A lysine on one of the helices of the target, a CRISPR-associated protein, faces a pair of aspartates and a tyrosine in the antibody Fv designed against it. Around it lie acidic side chains, a hydrophobic patch and an exposed strand edge.

Target sequence: MNRMILIFSHILTDIQIQDAKANLGVDEFIYLPKDLQEKWSLIPPDEKDITSITGEIKEWLEEVATRKDYILVQGDYGATYALVNFCRSRGFKAIYSTTSRRAREVKGEDGKIEITRVFEHVRYRDYY

Starting Fv: VH: QVHLQQSGAELLRPGTSVKMSCKASGYNFTLYDIGWTKQRPGHGLEWIGDITPFRGRANYNEKFKGKATLTADKSSSTAYMQFSSLTSEDSAIYYCARDPIQVITADSNAYWGQGTSVTVSS VL: DIILTQDELSNPVTSGESVSISCRSSKSYDPGNGKSLLNWFLQRPGQSPQLLIYLASKRASGVSDRFSGSGSGTDFTLEISRVKAEDVGVYYCQQEDGTLYTFGGGTKLEIK

Here is the predicted structure of the unmutated complex.
Amino acid sequence: MNRMILIFSHILTDIQIQDAKANLGVDEFIYLPKDLQEKWSLIPPDEKDITSITGEIKEWLEEVATRKDYILVQGDYGATYALVNFCRSRGFKAIYSTTSRRAREVKGEDGKIEITRVFEHVRYRDYY
Amino acid sequence: QVHLQQSGAELLRPGTSVKMSCKASGYNFTLYDIGWTKQRPGHGLEWIGDITPFRGRANYNEKFKGKATLTADKSSSTAYMQFSSLTSEDSAIYYCARDPIQVITADSNAYWGQGTSVTVSS
Amino acid sequence: DIILTQDELSNPVTSGESVSISCRSSKSYDPGNGKSLLNWFLQRPGQSPQLLIYLASKRASGVSDRFSGSGSGTDFTLEISRVKAEDVGVYYCQQEDGTLYTFGGGTKLEIK
Repeated sequence: MNRMILIFSHILTDIQIQDAKANLGVDEFIYLPKDLQEKWSLIPPDEKDITSITGEIKEWLEEVATRKDYILVQGDYGATYALVNFCRSRGFKAIYSTTSRRAREVKGEDGKIEITRVFEHVRYRDYY
Repeated sequence: QVHLQQSGAELLRPGTSVKMSCKASGYNFTLYDIGWTKQRPGHGLEWIGDITPFRGRANYNEKFKGKATLTADKSSSTAYMQFSSLTSEDSAIYYCARDPIQVITADSNAYWGQGTSVTVSS
Repeated sequence: DIILTQDELSNPVTSGESVSISCRSSKSYDPGNGKSLLNWFLQRPGQSPQLLIYLASKRASGVSDRFSGSGSGTDFTLEISRVKAEDVGVYYCQQEDGTLYTFGGGTKLEIK
């Protein structure tokens, strides 16, 4: 009975959920509270100092996470680096979803088939 | 056995305020946002706002900014909503509900309180 | 702000038949993975709303497979097969846009 805590900008796809269940034994997926989720998803690119945002998320993890949890961390490079280092310091299991780019046929607004690019989950990988 | 228990019906005069409660049990209160919804007789559901219990931060529908105040008390696992300057338009049933998307499990669901009936009459 | 428009059903539905309920959003919201943050609720007379569908197409726990959701972008549909008496009530769609939620106006289902 493992949990995955999501420090992540997106809703998990079905493939990501199924892989977590099958290969990590996860049966509970925990997203950030809405205000923290917004801050993580919309880190301002013109902001020099994001430590207030990462600090709030670290504080939340201290309250809700355990060492048995998987912590999915993906987003802004600097914020991800800060959170992964924090997870290491607390013995939390930091991971990320790997993807591959695939071409897909989709039906356009005019009913014609179009080719588009999608990123599809491959596996969960530990941060070393 | 997730449960949201709301406070009892209120009969109030115009111009007063009301504070209603939503007591949560059966889960970690800090993990989930609590949303509030208004339903007037003959009208549909109208989202008022929600609160994140971790820090007590609230988000409001613009229509209810300045009218509604959302708070949460982690020690009692209770969310509160206060309405000010009541008018007859505030006569409605008010629901609290736990956000269904924040934690996805095999039993994923939204859990709603039973509603608090507010009647504003002169 | 998002506006969700739900059409009325023109007639009561015959028990055992199928019905489609539509929900149209004034703008699309996509959190970057192709999933729509659209929910469907049923409110039976005198009861609190009940979640039927989340993320446009996923059934909530304990919800019959007679209910299915579909759609993306701005157009969404709830399908109810083999309609039963317990399906009577008002169906609401709800969309999340960042930190804000919006309900549709509701679609009343009646059985003749």

Every structure and effect on binding described here comes from computation rather than experiment. Positions are numbered sequentially along each chain, and residues marked heavy or light belong to the antibody.

The lysine is target K34, which forms salt bridges with heavy D50 and D99 and a hydrogen bond with light Y101. Heavy CDR-H3 pairs its backbone with the target strand at F29 and Y31, while CDR-H2 lies against the helices bearing D35 and W60. Light CDR-L1 and CDR-L2 meet the target from H10 to D14. Each variant is compared with the parent sequence, meaning the best design so far.

The variant with F to N at heavy position 54, in CDR-H2, is predicted to preserve affinity. The phenylalanine rests against target L36, E59, W60 and E63, whereas asparagine hydrogen-bonds to E63. Neighboring heavy R55 trades its salt bridge with target E59 for one with D35 and reaches L36, which may offset the lost packing. The parent sequence is unchanged.

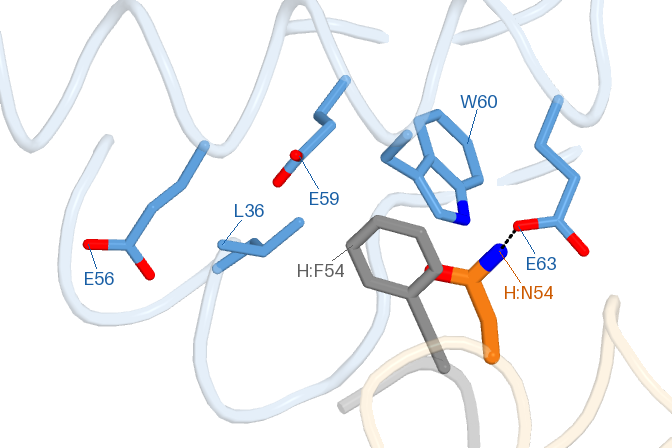
F to N at heavy position 54 near target L36, W60 and E63, with the old side chain gray, the new one orange and target residues blue. In every panel, a dashed line is a polar contact in that particular model; the text goes by what most predictions agree on, which may be fewer bonds.

L to F at heavy position 31, in CDR-H1, is a large predicted loss for binding. Leucine makes hydrophobic contact with target I30 and V64. With phenylalanine the complex cannot be modelled reliably, so no particular clash can be blamed, though a rigid ring may be too bulky here. Leucine stays.

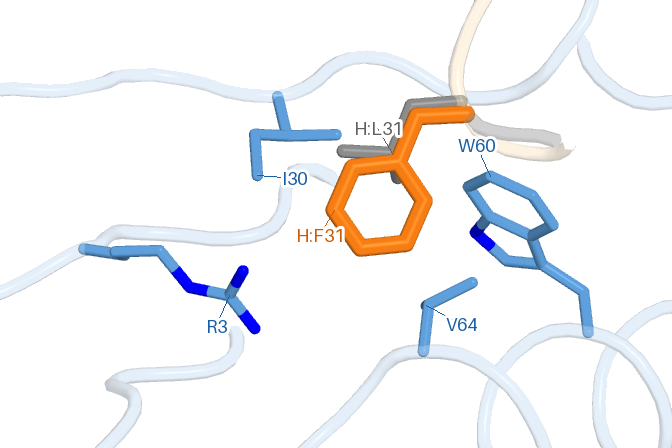
L to F at heavy position 31, with target R3, I30, W60 and V64.

Given A to E at heavy position 106, in CDR-H3, the antibody is expected to bind better. Alanine only grazes target D27, and glutamate finds no consistent partner in this model, so the contacts do not explain the gain. The substitution enters the parent sequence.

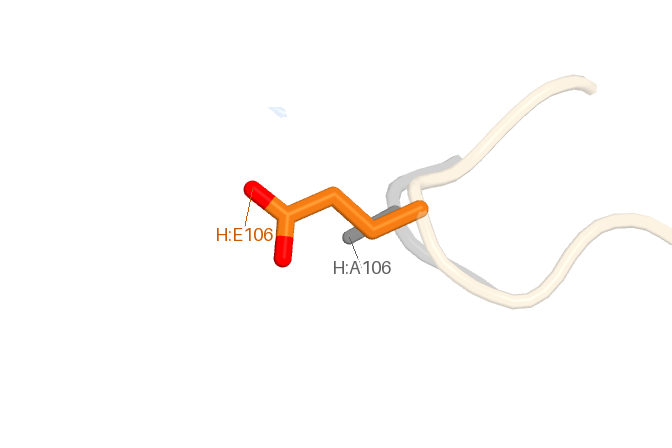
A to E at heavy position 106, with no target residue near enough to draw.

The variant with R to N at heavy position 55, in CDR-H2, is predicted to lower affinity. Arginine lies along target E56 and forms a salt bridge with E59, while asparagine offers a hydrogen bond to D35. A short, neutral amide is probably a poor replacement for a long cation on this acidic surface. Arginine is retained.

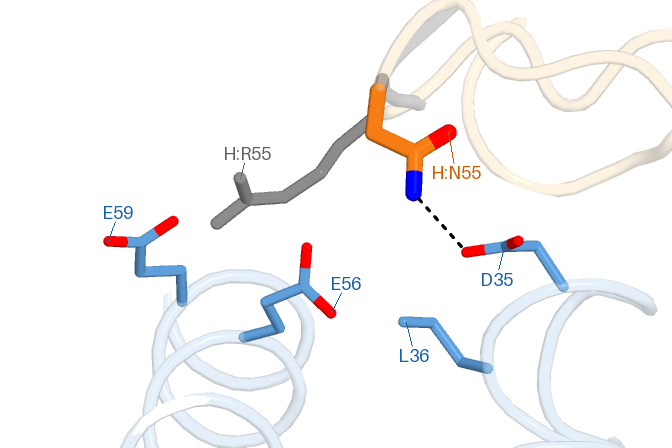
R to N at heavy position 55, with target D35, L36, E56 and E59.

G to D at light position 98, in CDR-L3, is a computed loss for binding. Neither residue keeps in contact with the target, leaving the cause unclear. The loop may depend on backbone angles that glycine adopts more easily. The variant is set aside.

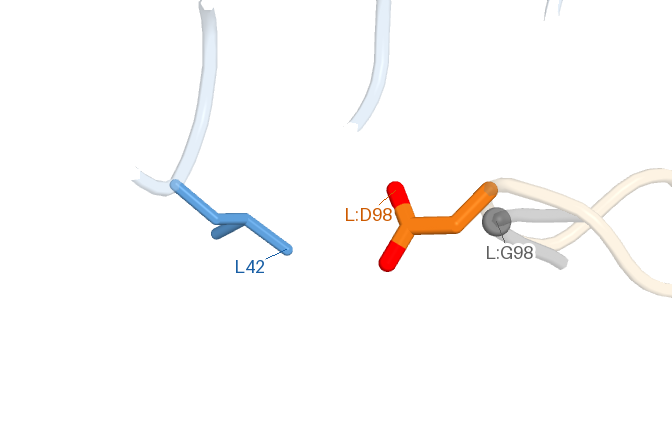
G to D at light position 98, with target L42.

With Y to T at light position 101, also in CDR-L3, binding is expected to improve. Tyrosine presses against target K34, which threonine only brushes. Meanwhile light E96 gains a salt bridge with K34, and light T99 a hydrogen bond to target E38. Removing the ring may let the loop bring these polar groups closer. This variant becomes the parent sequence.

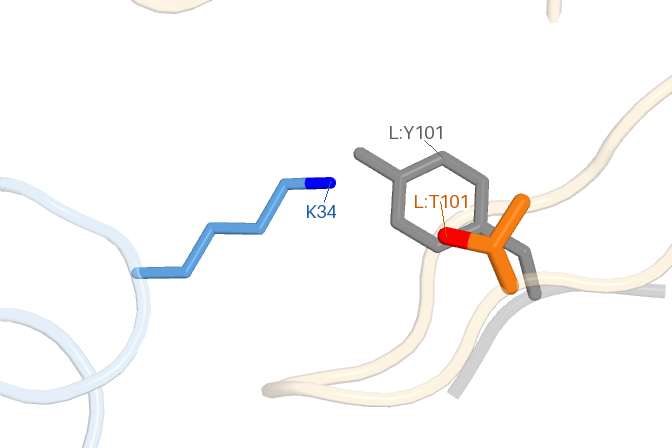
Y to T at light position 101, with target K34.

The variant with T to S at heavy position 105, in CDR-H3, has about the same predicted affinity. Both side chains lie against target E28, suggesting that threonine's extra methyl group contributes little. The parent sequence keeps threonine.

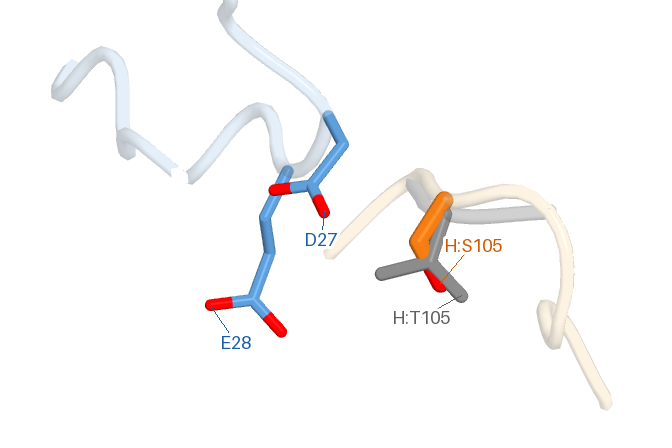
T to S at heavy position 105, with target D27 and E28.

L to P at light position 37, in CDR-L1, is computed to be binding-neutral. Proline loosens the contact that leucine makes with target I11, and light P31 loses its backbone hydrogen bond to target H10. These contacts appear dispensable, but the substitution brings no advantage and is not adopted.

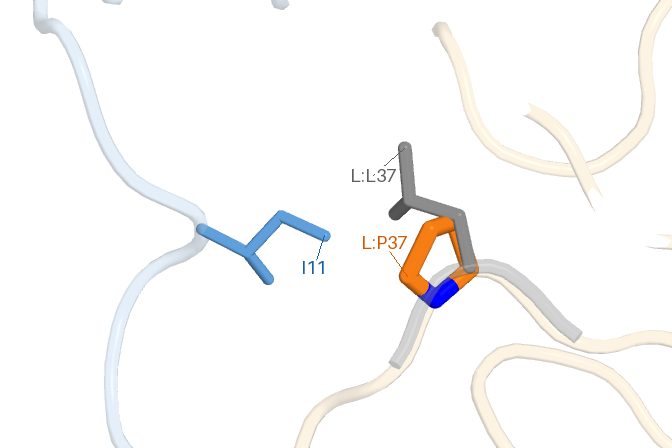
L to P at light position 37, with target I11.

Given E to D at heavy position 106, the antibody is expected to bind no differently. In the current parent model the glutamate forms a salt bridge with target K21, and aspartate does the same. Charge may matter more than reach here, which could also account for the earlier gain over alanine. Glutamate remains.

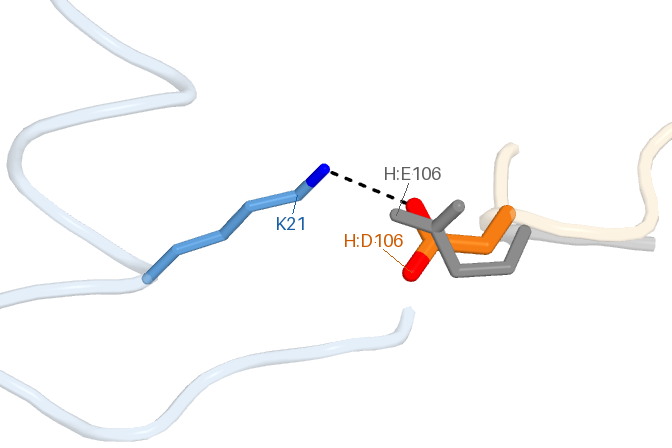
E to D at heavy position 106, with target K21.

The variant with F to A at heavy position 54 is predicted to enhance affinity. Alanine gives up the ring's packing and only skims target W60, E63 and V64. Heavy R55 leaves target E59 to pair with D35 and lie against L36, and heavy D50 gains packing with target K34. The ring may have obstructed a better arrangement. Asparagine allowed a similar arginine shift without a gain, however, so that shift is not the whole explanation. Alanine is carried forward.

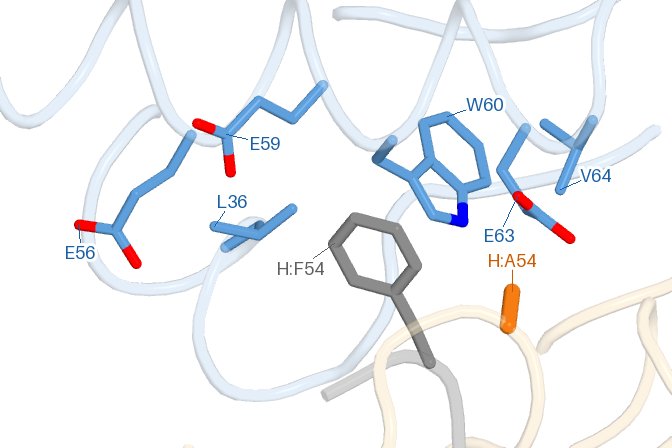
F to A at heavy position 54, with target L36, W60, E63 and V64.

E to W at light position 96, in CDR-L3, is a large computed loss for binding. Tryptophan still contacts target K34 and also reaches Q37, but it cannot reproduce glutamate's salt bridge with the lysine. Light T99 also loses contact with target D35. Lost charge pairing and added bulk probably both contribute, and glutamate is kept.

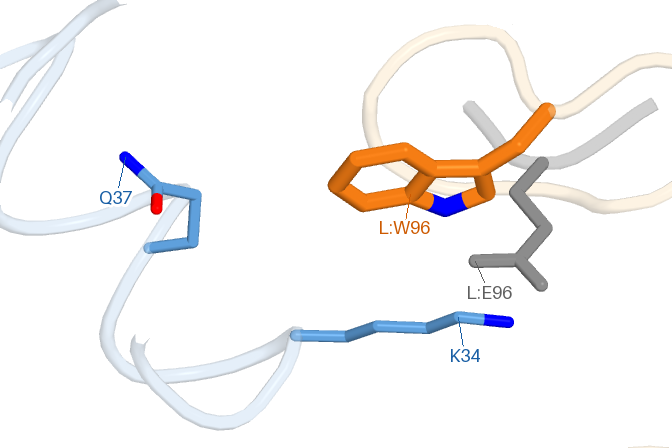
E to W at light position 96, with target K34 and Q37.

With L to M at light position 37, predicted binding is essentially unchanged. Methionine does not maintain leucine's contact with target I11. As with proline, weakening this hydrophobic contact seems to cost little. The parent sequence stands.

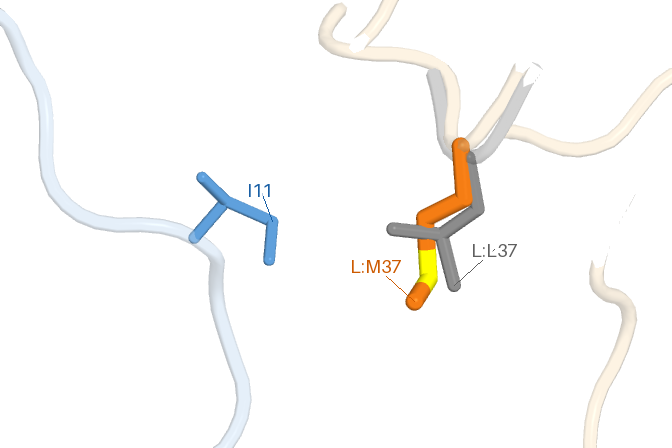
L to M at light position 37, with target I11.

The variant with R to N at heavy position 55, now beside heavy A54, is predicted to lower affinity sharply. In this parent, arginine forms salt bridges with target D35 and E56 and lies across L36 and W60. Asparagine makes only glancing contact with D35 and L36. The penalty is larger than before, plausibly because arginine now does more with both its charged tip and its hydrocarbon stem. Arginine stays.

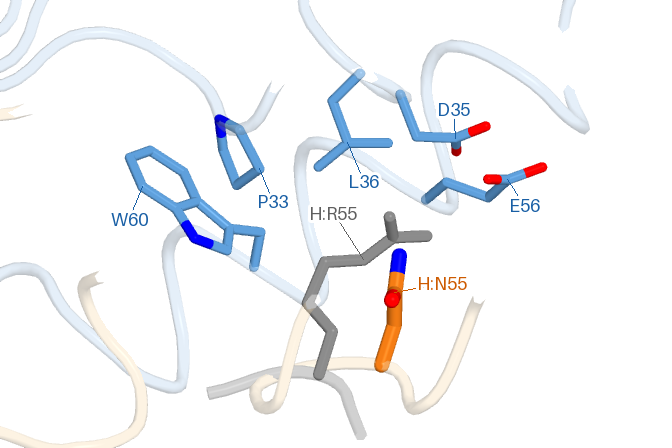
R to N at heavy position 55, with target D35, L36, E56 and W60.

V to W at heavy position 103, in CDR-H3, is a large predicted loss for binding. Valine sits against target E28 and I30, while tryptophan retains only E28. The flanking heavy Q102 and I104 lose their backbone hydrogen bonds to target Y31 and F29, suggesting that the bulky ring pries the loop off the strand. The variant is discarded.

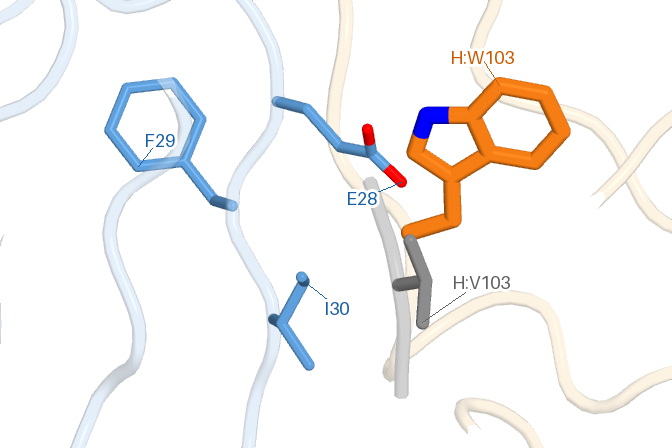
V to W at heavy position 103, with target E28, F29 and I30.

Given K to Q at light position 35, in CDR-L1, the antibody is expected to bind about as well. Glutamine keeps the contact with target I11 but loses the salt bridge with D14. That pair may be worth little because light K58 can also engage D14. The parent sequence retains lysine.

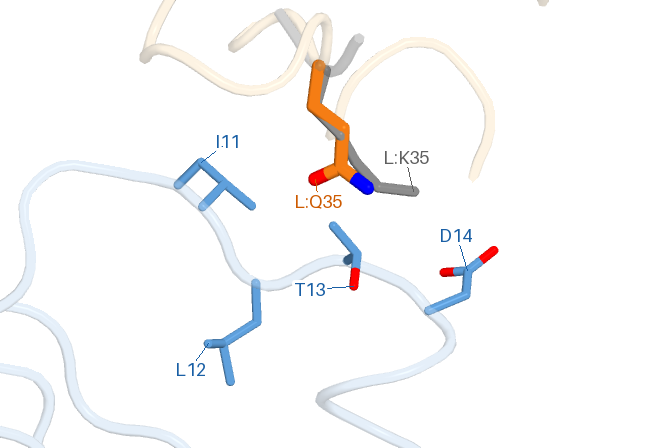
K to Q at light position 35, with target I11, L12, T13 and D14.

The variant with I to L at heavy position 101, in CDR-H3, is predicted to preserve affinity. Either isomer makes only slight contact with target Y31. Packing against that tyrosine passes from heavy Q102 to heavy I104, apparently an even exchange. Isoleucine is kept.

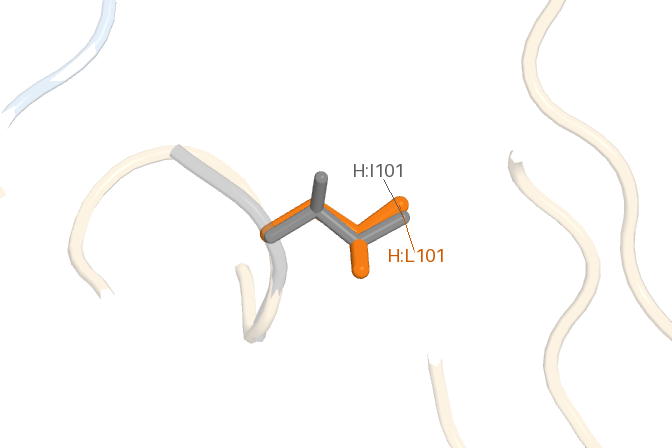
I to L at heavy position 101, with no target residue near enough to draw.

V to A at heavy position 103 is a large computed loss for binding. Alanine loses target I30 and makes only faint contact with E28 and F29. Since tryptophan also loses I30 and fares poorly, the position seems to need a side chain sized to fit against the strand. Valine remains.

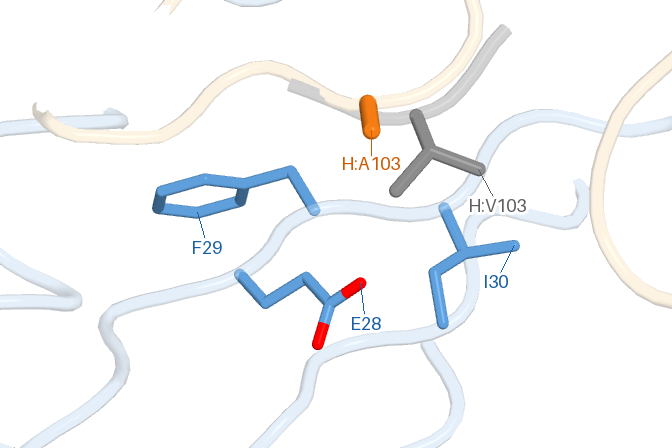
V to A at heavy position 103, with target E28, F29 and I30.

The best design combines A to E at heavy position 106, Y to T at light position 101 and F to A at heavy position 54. Its interface is modelled with confidence, and its predicted binding is far better than that of the starting Fv.

Final Fv: VH: QVHLQQSGAELLRPGTSVKMSCKASGYNFTLYDIGWTKQRPGHGLEWIGDITPARGRANYNEKFKGKATLTADKSSSTAYMQFSSLTSEDSAIYYCARDPIQVITEDSNAYWGQGTSVTVSS VL: DIILTQDELSNPVTSGESVSISCRSSKSYDPGNGKSLLNWFLQRPGQSPQLLIYLASKRASGVSDRFSGSGSGTDFTLEISRVKAEDVGVYYCQQEDGTLTTFGGGTKLEIK

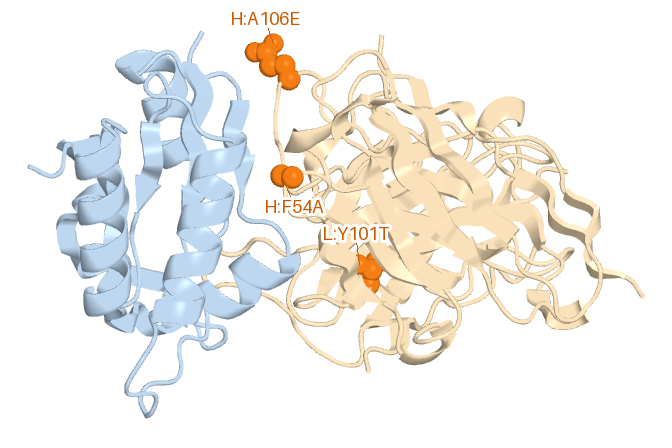
The final complex, with the target pale blue, the antibody pale orange and the side chains that differ from the start as orange spheres.

Against this target, the predictions favor backbone pairing between CDR-H3 and the strand at F29 and Y31, supported by medium-sized aliphatic residues: valine at heavy 103 against target I30, and leucine at heavy 31 against I30 and V64. They also favor complementary charges. Target K34 is met by acids at light 96 and heavy 50, and arginine at heavy 55 reaches target D35 and E56 while covering L36 and W60. Beside these charged groups, alanine at heavy 54 and threonine at light 101 do better than the original aromatic residues. Either acid suits heavy 106, and glycine is preferable to aspartate at light 98.

Heavy 101 and 105 and light 35 and 37 tolerate the substitutions tried. The changes to avoid, according to the models, are aromatic bulk at heavy 31, heavy 103 or light 96, trimming heavy 103 to alanine, and replacing the long, charged side chain at heavy 55 with a short, neutral one.